A minibinder against an actinomycete ThiS family protein

The binder covered a patch of strands on the target, a ThiS family protein from Actinomycetes, together with nearby loops and the C-terminal tail. The structures and outcomes described here were all computed, and none was confirmed by experiment.

Target sequence: MIAELRFFAAAADAAGTDTATVEVPQGATVEELAARVHDAVAPADPDRLTRVLGLCSFLVNGKHAEREAVLPDDPRVDVLPPFAGG

Starting binder, 94 residues: SEKERLRRVGRKAAEHLSKLAAIPEPSEKDIDEHVSGIADALIKEGLISEKQKGRAKEALKRMVDLYPPQMKARPPTVNDGLTVLSYVLQEARQ

In silico complex, binder last:
């Protein structure tokens, strides 16, 4: 199945793009999707992308999902970084 | 410029989010008050239209639901407000 990702703020900066499409197996989790982002984007610093994605929250079809959550078919996924904080 | 207008609303967003975070168990009315304040600021600055207000408020509610632990740990900054607004504008303008 095909997941459509949108990256915001520090997540977009780390990914080097605002959007990506990622192919995942049917029944994949958010965590499995996150692990495949590197195959779909060309980050300037791949290790930074790994660290940033590890801190991100994910909205799946507009709803916050834990990393263990099973993705629906052809999901739209928003990748949001944590607050930087003061 | 649009950049300057966005930073002004980002500051207001950070203020509203900070006030909301100071409420231990915010009611739906508390959330709606602050979310409407941010949406109205976006309209006033011409960043969204009145017709887009409903989508903007729904997107803001998703952000309020997503970020409460971080907001309680420390006050949100203007950049945190801008992160929220980047999502809200994308949803409101689609």
């Amino acid at each position: 199945m095909i997941a459509e990702l949108r990256f915001f703020a520090a997540a977009a900066d780390a990914a080097g793009t605002d959007t990506a499409t990622v192919e995942v197996p049917q029944g994949a989790t958010v965590e499995e999707l996150a692990a495949r982002v590197h195959d779909a984007v060309a980050p300037a610093d791949p290790d930074r992308l790994t660290r940033v994605l590890g801190l991100c929250s994910f909205l799946v079809n507009g709803k916050h999902a834990e990393r263990e959550a099973v993705l629906p078919d052809d999901p739209r996924v928003d990748v949001l970084p944590p607050f930087a904080g003061g | 410029s649009e950049k300057e207008r966005l930073r002004r609303v980002g500051r207001k967003a950070a203020e509203h989010l900070s006030k909301l975070a100071a409420i231990p168990e915010p009611s739906e009315k508390d959330i709606d008050e602050h979310v409407s304040g941010i949406a109205d600021a976006l309209i006033k600055e011409g960043l969204i239209s009145e017709k887009q207000k409903g989508r903007a408020k729904e997107a803001l509610k998703r952000m309020v639901d997503l970020y409460p632990p971080q907001m309680k740990a420390r006050p949100p900054t203007v950049n945190d407000g801008l992160t929220v607004l980047s999502y809200v504008l994308q949803e409101a303008r689609q």

The binder met this surface with its third and fourth helices and the loop between them. Each variant was made from, and compared with, the best design up to that point, called the parent sequence.

Proline in place of Lys3, together with isoleucine in place of Arg62, strengthened the predicted association. Position 3, in the first helix, had no steady target contact either way. In the third helix, Arg62 had rested on target Gly62, whereas isoleucine lay against target Leu59. That hydrophobic pairing was a plausible source of the gain, though neither edit was tested alone. Both were carried forward.

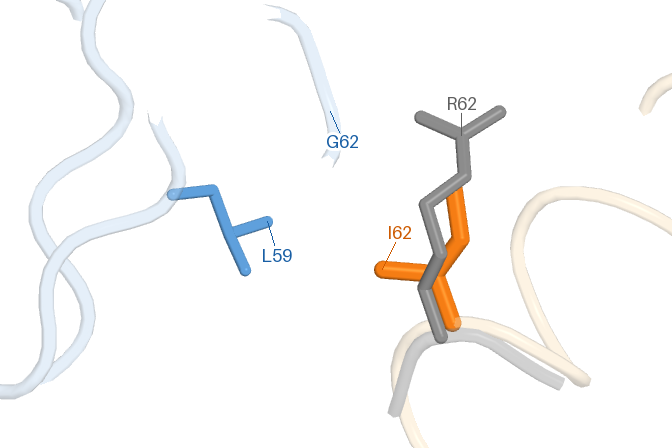
Isoleucine in place of Arg62 near target Leu59 and Gly62, with the old side chain gray, the new one orange and target residues blue. Here and below, any dashes link polar atoms that lie close in one sampled model; the discussion ignores those that don't recur across predictions.

The variant with isoleucine in place of Pro69 was predicted to bind less tightly than the parent sequence. Neither residue at this third-helix position held a steady contact with the target, so the contacts did not explain the loss.

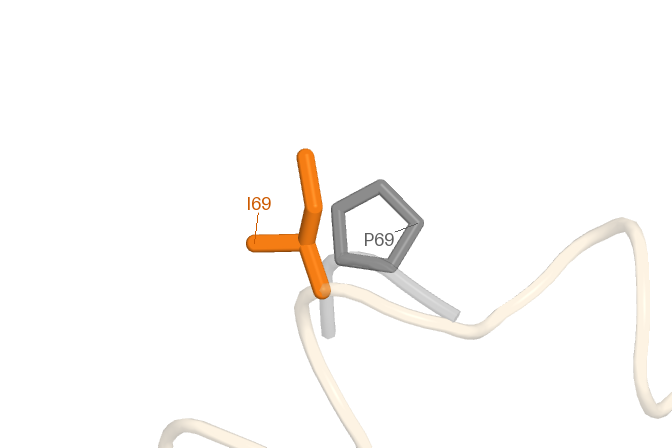
Isoleucine in place of Pro69, with no target residue close enough to draw.

With valine in place of Gln70 and glutamine in place of Glu91, the design became a much weaker binder in prediction. Gln70, in the loop, had lain against target Pro82 and Phe83 and hydrogen-bonded to the latter's backbone. Glu91, in the fourth helix, had formed a salt bridge with target Arg6. Losing either polar interaction could have mattered, but the variant could not be placed reliably on the target.

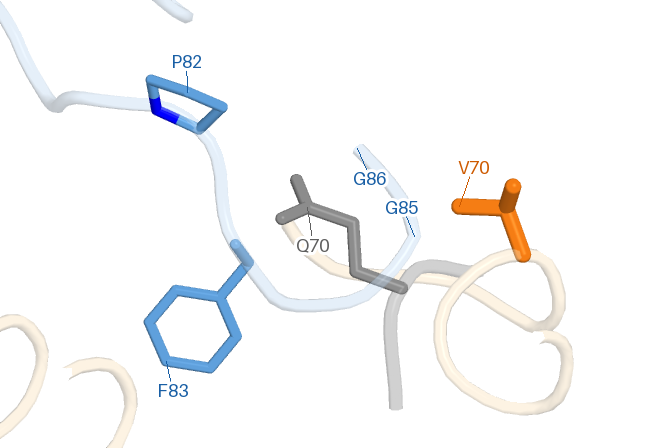
Valine in place of Gln70, with target Pro82, Phe83, Gly85 and Gly86.

Proline in place of Met71 and tyrosine in place of Gln90 made the binder more potent in the computed comparison. The loop proline gave up methionine's contact with target Phe83. In the fourth helix, Tyr90 kept glutamine's contact with target Phe8 and added packing and a hydrogen bond to target Arg6, as suits a ring with a polar tip. The binder also shifted, bringing its Leu17 and Met63 onto target Phe83, so the credit could not be divided. Both edits were kept.

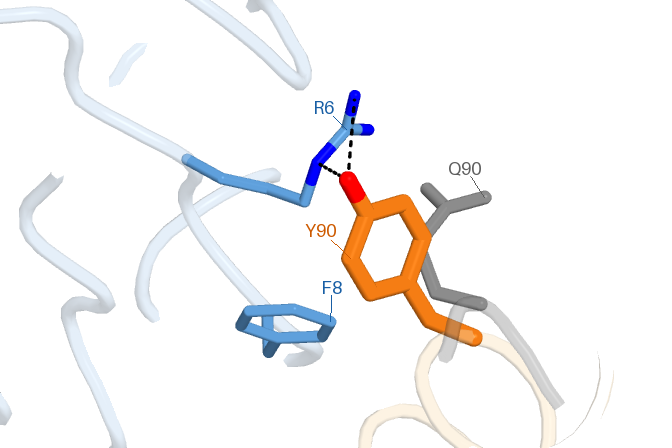
Tyrosine in place of Gln90, with target Arg6 and Phe8.

With lysine in place of Asp80, predicted binding suffered badly. This fourth-helix aspartate had touched target Phe83 and Ala84 and hydrogen-bonded to the Ala84 backbone. Lysine kept only Phe83, and binder Pro76 also left Ala84. A long, positive side chain probably could not replace a short acceptor for the tail's backbone.

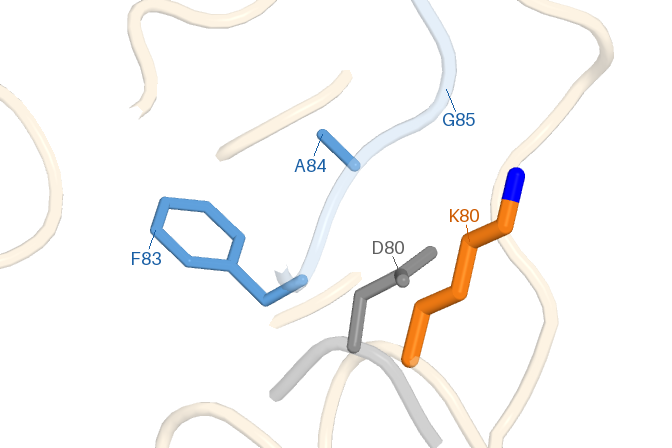
Lysine in place of Asp80, with target Phe83, Ala84 and Gly85.

Glycine in place of Ala21, with phenylalanine in place of Tyr67, greatly weakened the modelled association. In the third helix, phenylalanine still lay along target Ser57 and Pro81 to Phe83, but lacked tyrosine's hydrogen bonds to Ser57 and the target Leu80 backbone. Position 21 had no steady target contact, although glycine can loosen a helix, so either edit could have been responsible.

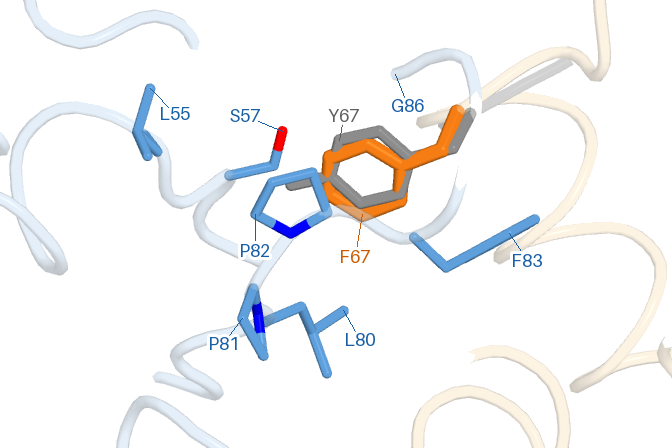
Phenylalanine in place of Tyr67, with target Ser57 and Leu80 to Phe83.

The variant with methionine in place of Pro69 was expected to bind more tightly than the parent sequence. Proline had only grazed target Gly85, while methionine reached target His64. Binder Gln70 gained a hydrogen bond to target Ser57 as Tyr67 lost one to that residue's backbone. Since isoleucine here had made no steady contact and fared worse, the benefit probably came from methionine's flexible reach rather than from simply removing proline. The edit was carried forward.

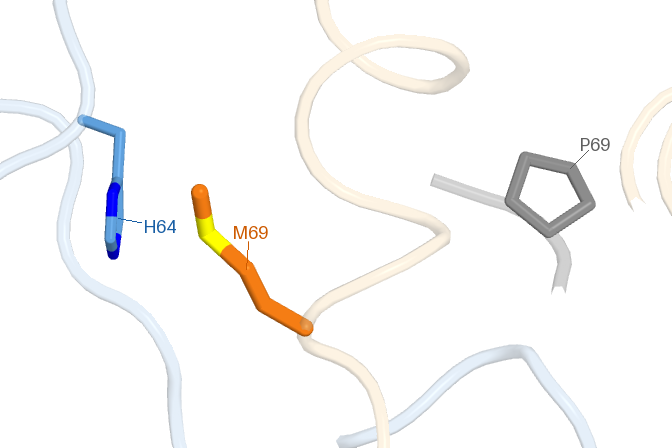
Methionine in place of Pro69 beside target His64, with the old binder laid onto the new pose.

Once glutamine in place of Ile62 and valine in place of Tyr67 were introduced, the design became a far weaker predicted binder. Glutamine traded packing on target Leu59 for a hydrogen bond to the target Gly62 backbone. Valine only brushed target Phe83, where tyrosine had covered both it and Ala84. Lost nonpolar contact at either site may have outweighed the new bond.

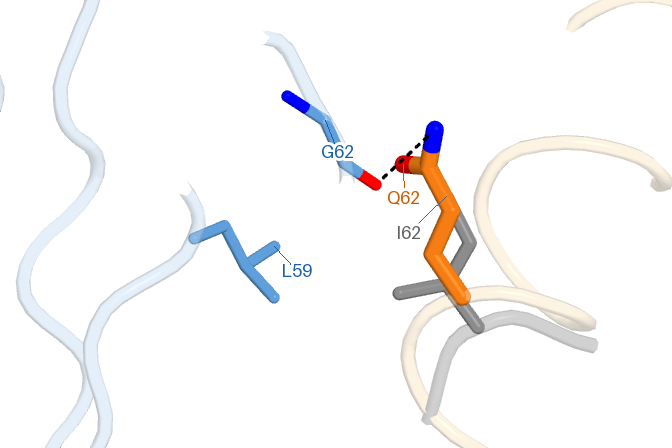
Glutamine in place of Ile62, with target Leu59 and Gly62.

Tryptophan in place of Pro71 and isoleucine in place of Pro76 left the binder much less potent in prediction. Pro71 had come to rest against target Pro82 and Gly86, with a backbone hydrogen bond to Gly86, and Pro76 had touched target Ala84. Tryptophan reached only target Phe83, and isoleucine made no steady contact. The prolines may have shaped the loop to receive the tail.

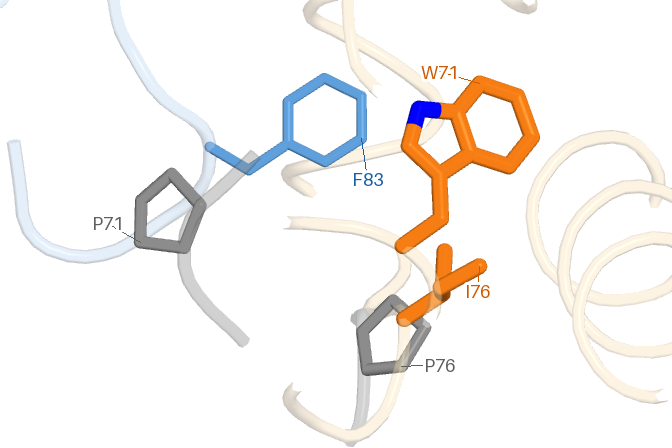
Tryptophan in place of Pro71 and isoleucine in place of Pro76 near target Phe83, with the old binder laid onto the new pose.

With asparagine in place of Gln70, computed binding fell sharply. Glutamine had hydrogen-bonded to target Ser57 and lain against target Phe83 and Ala84. Asparagine, the same amide on a chain one carbon shorter, held none of these contacts, and binder Met69 lost target His64. Reach evidently mattered as well as polarity.

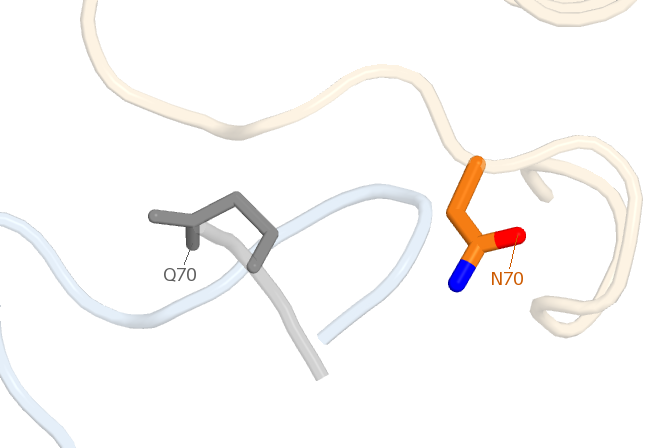
Asparagine in place of Gln70, with the old binder laid onto the new pose and no target residue near enough to draw.

Phenylalanine in place of Gln70, with methionine in place of Pro76, markedly weakened the predicted association. The ring met target Pro82 and Phe83 but could not hydrogen-bond to target Ser57, and methionine touched Phe83 instead of target Ala84. Binder Met63 and Leu66 both lost Phe83, suggesting that the new packing displaced existing contacts.

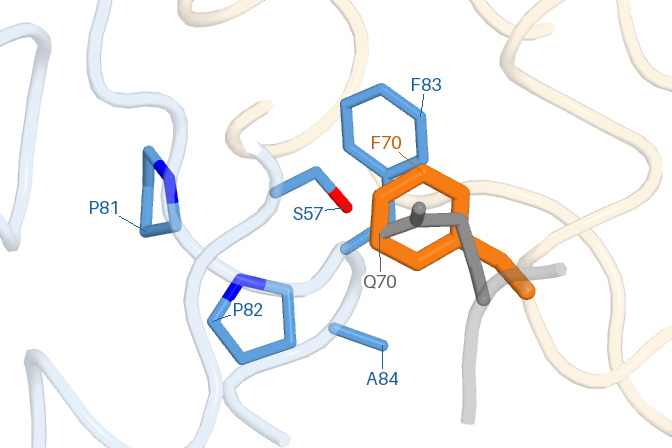
Phenylalanine in place of Gln70, with target Ser57 and Pro81 to Ala84.

The variant with phenylalanine in place of Leu66 was modelled as binding far less tightly than the parent sequence. This third-helix leucine had sat among target Leu59, His64 and Phe83. The ring kept the last two and added target Ser57 and Leu80, but both it and binder Ile62 lost Leu59. The site seemed to depend on shape more than on hydrophobic bulk.

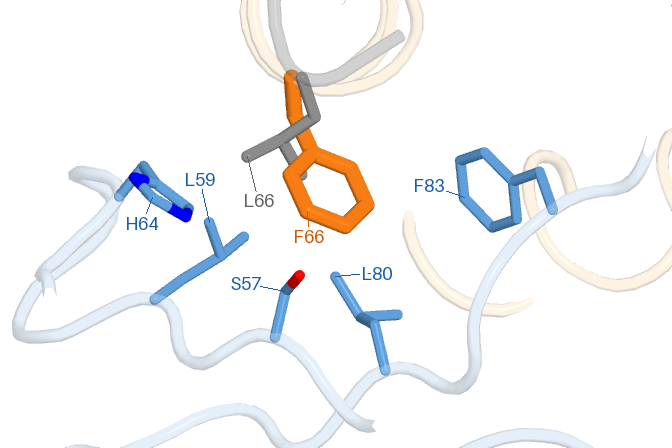
Phenylalanine in place of Leu66, with target Ser57, Leu59, His64, Leu80 and Phe83.

Glutamate in place of Pro76 produced a much weaker binder in the prediction. Proline's contact with target Ala84 gave way to a glancing one with target Gly86. The binder shifted, and its Met63 and Leu66 came off target Phe83. The compact, rigid proline had probably helped hold loop and tail in register.

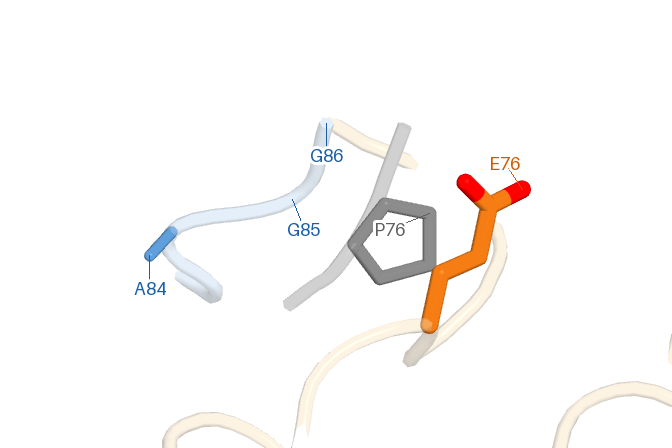
Glutamate in place of Pro76, with target Ala84, Gly85 and Gly86.

Arginine in place of Leu66 and glutamine in place of Ala73 rendered the binder far less potent by computation. Arginine put a long, charged side chain where leucine had met target Leu59, His64 and Phe83, while Ala73 in the loop had bonded backbone to backbone with target Gly85. No dependable arrangement emerged, leaving the new contacts and the cause uncertain.

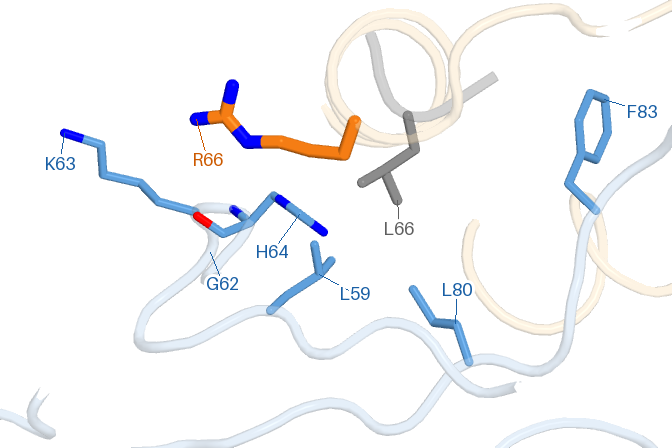
Arginine in place of Leu66, with target Leu59, Gly62 to His64, Leu80 and Phe83.

With tryptophan in place of Gln70 and valine in place of Pro71, predicted binding suffered severely. Tryptophan touched target Ser57 and Phe83 without glutamine's hydrogen bond. Valine met Phe83 but lost proline's hold on target Pro82 and Gly86. Binder Leu66 also left target Leu59 and Phe83, perhaps because the altered loop disturbed its neighbours.

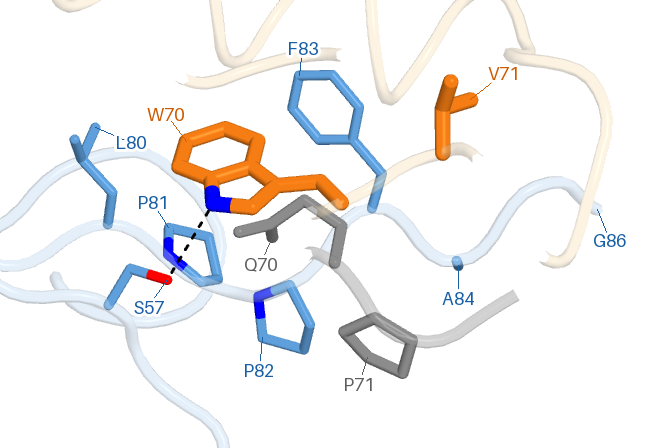
Tryptophan in place of Gln70 and valine in place of Pro71, with target Ser57, Leu80 to Ala84 and Gly86.

Phenylalanine in place of Tyr87 did not appreciably alter the predicted association. Both rings, on the fourth helix, lay against target Phe8, Leu59, Asp78 and Leu80, so the hydroxyl appeared dispensable. The parent sequence kept its tyrosine.

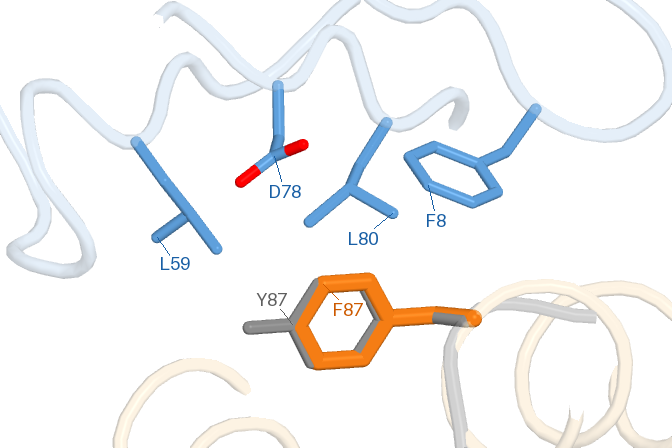
Phenylalanine in place of Tyr87, with target Phe8, Leu59, Asp78 and Leu80.

The variant with tyrosine in place of Leu66 and methionine in place of Pro76 was expected to bind much less tightly. Tyrosine kept target Leu59 and His64 but lost target Phe83, which methionine now touched instead of target Ala84. As with phenylalanine at 66, binder Ile62 left Leu59, hinting at crowding, although either edit could have caused the drop.

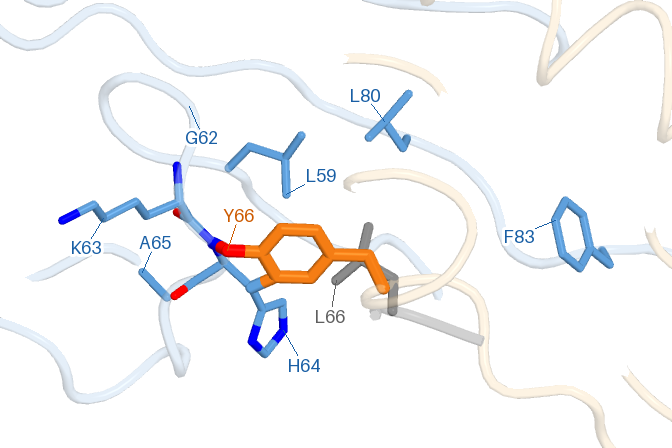
Tyrosine in place of Leu66, with target Leu59, Gly62 to Ala65, Leu80 and Phe83.

Once glutamate in place of Leu66 and serine in place of Asp80 were introduced, the design became a weaker predicted binder. Glutamate kept target Leu59, lost target Phe83, and formed a salt bridge with target Lys63 and a hydrogen bond to the target His64 backbone. Serine bonded to the Phe83 backbone, whereas aspartate had bonded to target Gly85. The binder shifted, and these polar contacts may have offset only part of the lost packing.

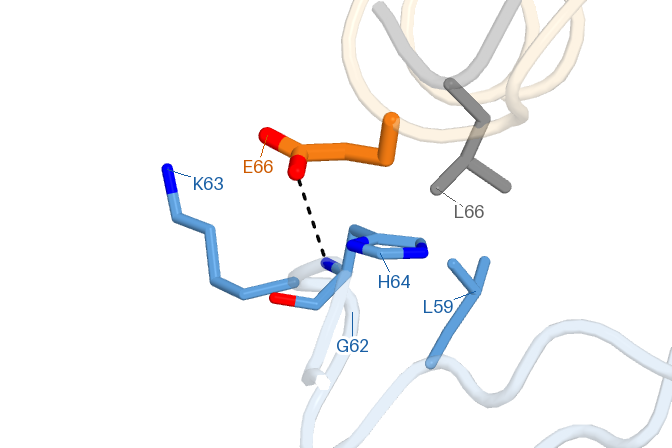
Glutamate in place of Leu66, with target Leu59 and Gly62 to His64, and the old binder laid onto the new pose.

Glutamine in place of Tyr87 made the binder much less potent in prediction, and no trustworthy placement was found. Given that phenylalanine had been tolerated, the likely cause was loss of the ring that had covered target Phe8, Leu59 and Leu80.

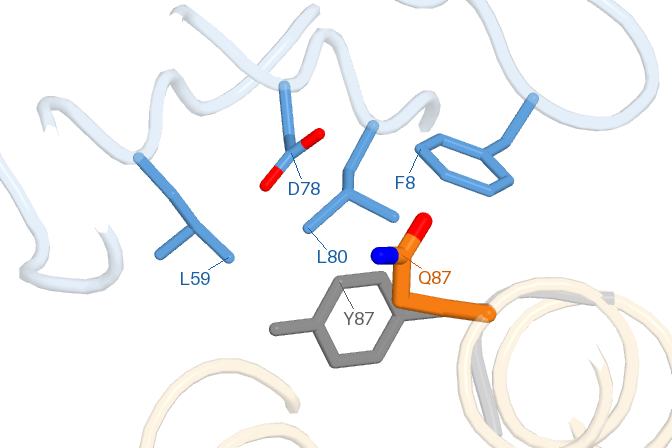
Glutamine in place of Tyr87, with target Phe8, Leu59, Asp78 and Leu80, and the variant laid onto the earlier design's pose.

The best design overall carried Pro3, Ile62, Met69, Pro71 and Tyr90. It was predicted to bind far better than the starting design, with a confidently modelled interface.

Final binder: SEPERLRRVGRKAAEHLSKLAAIPEPSEKDIDEHVSGIADALIKEGLISEKQKGRAKEALKIMVDLYPMQPKARPPTVNDGLTVLSYVLYEARQ

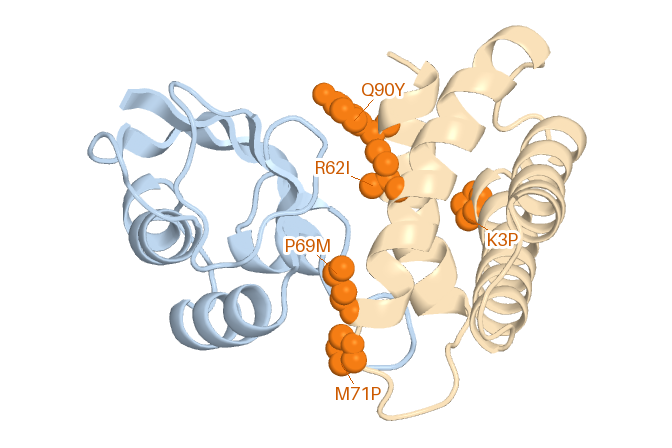
The final complex, with the target pale blue, the binder pale orange and side chains that differ from the start as orange spheres.

On the target's strands and the adjoining loop, the predictions favored well-fitted nonpolar side chains: an aromatic ring at binder position 87 over target Phe8, Leu59 and Leu80, leucine at 66 among target Leu59, His64 and Phe83, and methionine at 69 reaching His64. Binder Ile62 against target Leu59 and Tyr90 against target Arg6 and Phe8 belonged to improved variants, but were never tested alone.

Along the target's tail, they favored surrounding Phe83 and Ala84 while hydrogen-bonding to the backbone. That meant binder Gln70, long enough also to reach target Ser57, the compact Pro76, and Asp80 as an acceptor. Binder Tyr67 and Pro71 were supported only by paired edits.

The predictions argued against larger rings or charges at binder position 66, a shorter or nonpolar side chain at 70, replacing the loop prolines, a positive charge at 80, and losing the ring at 87. Binder Glu91 ended up near the like-charged target Asp78, a possible repulsion that was never examined on its own.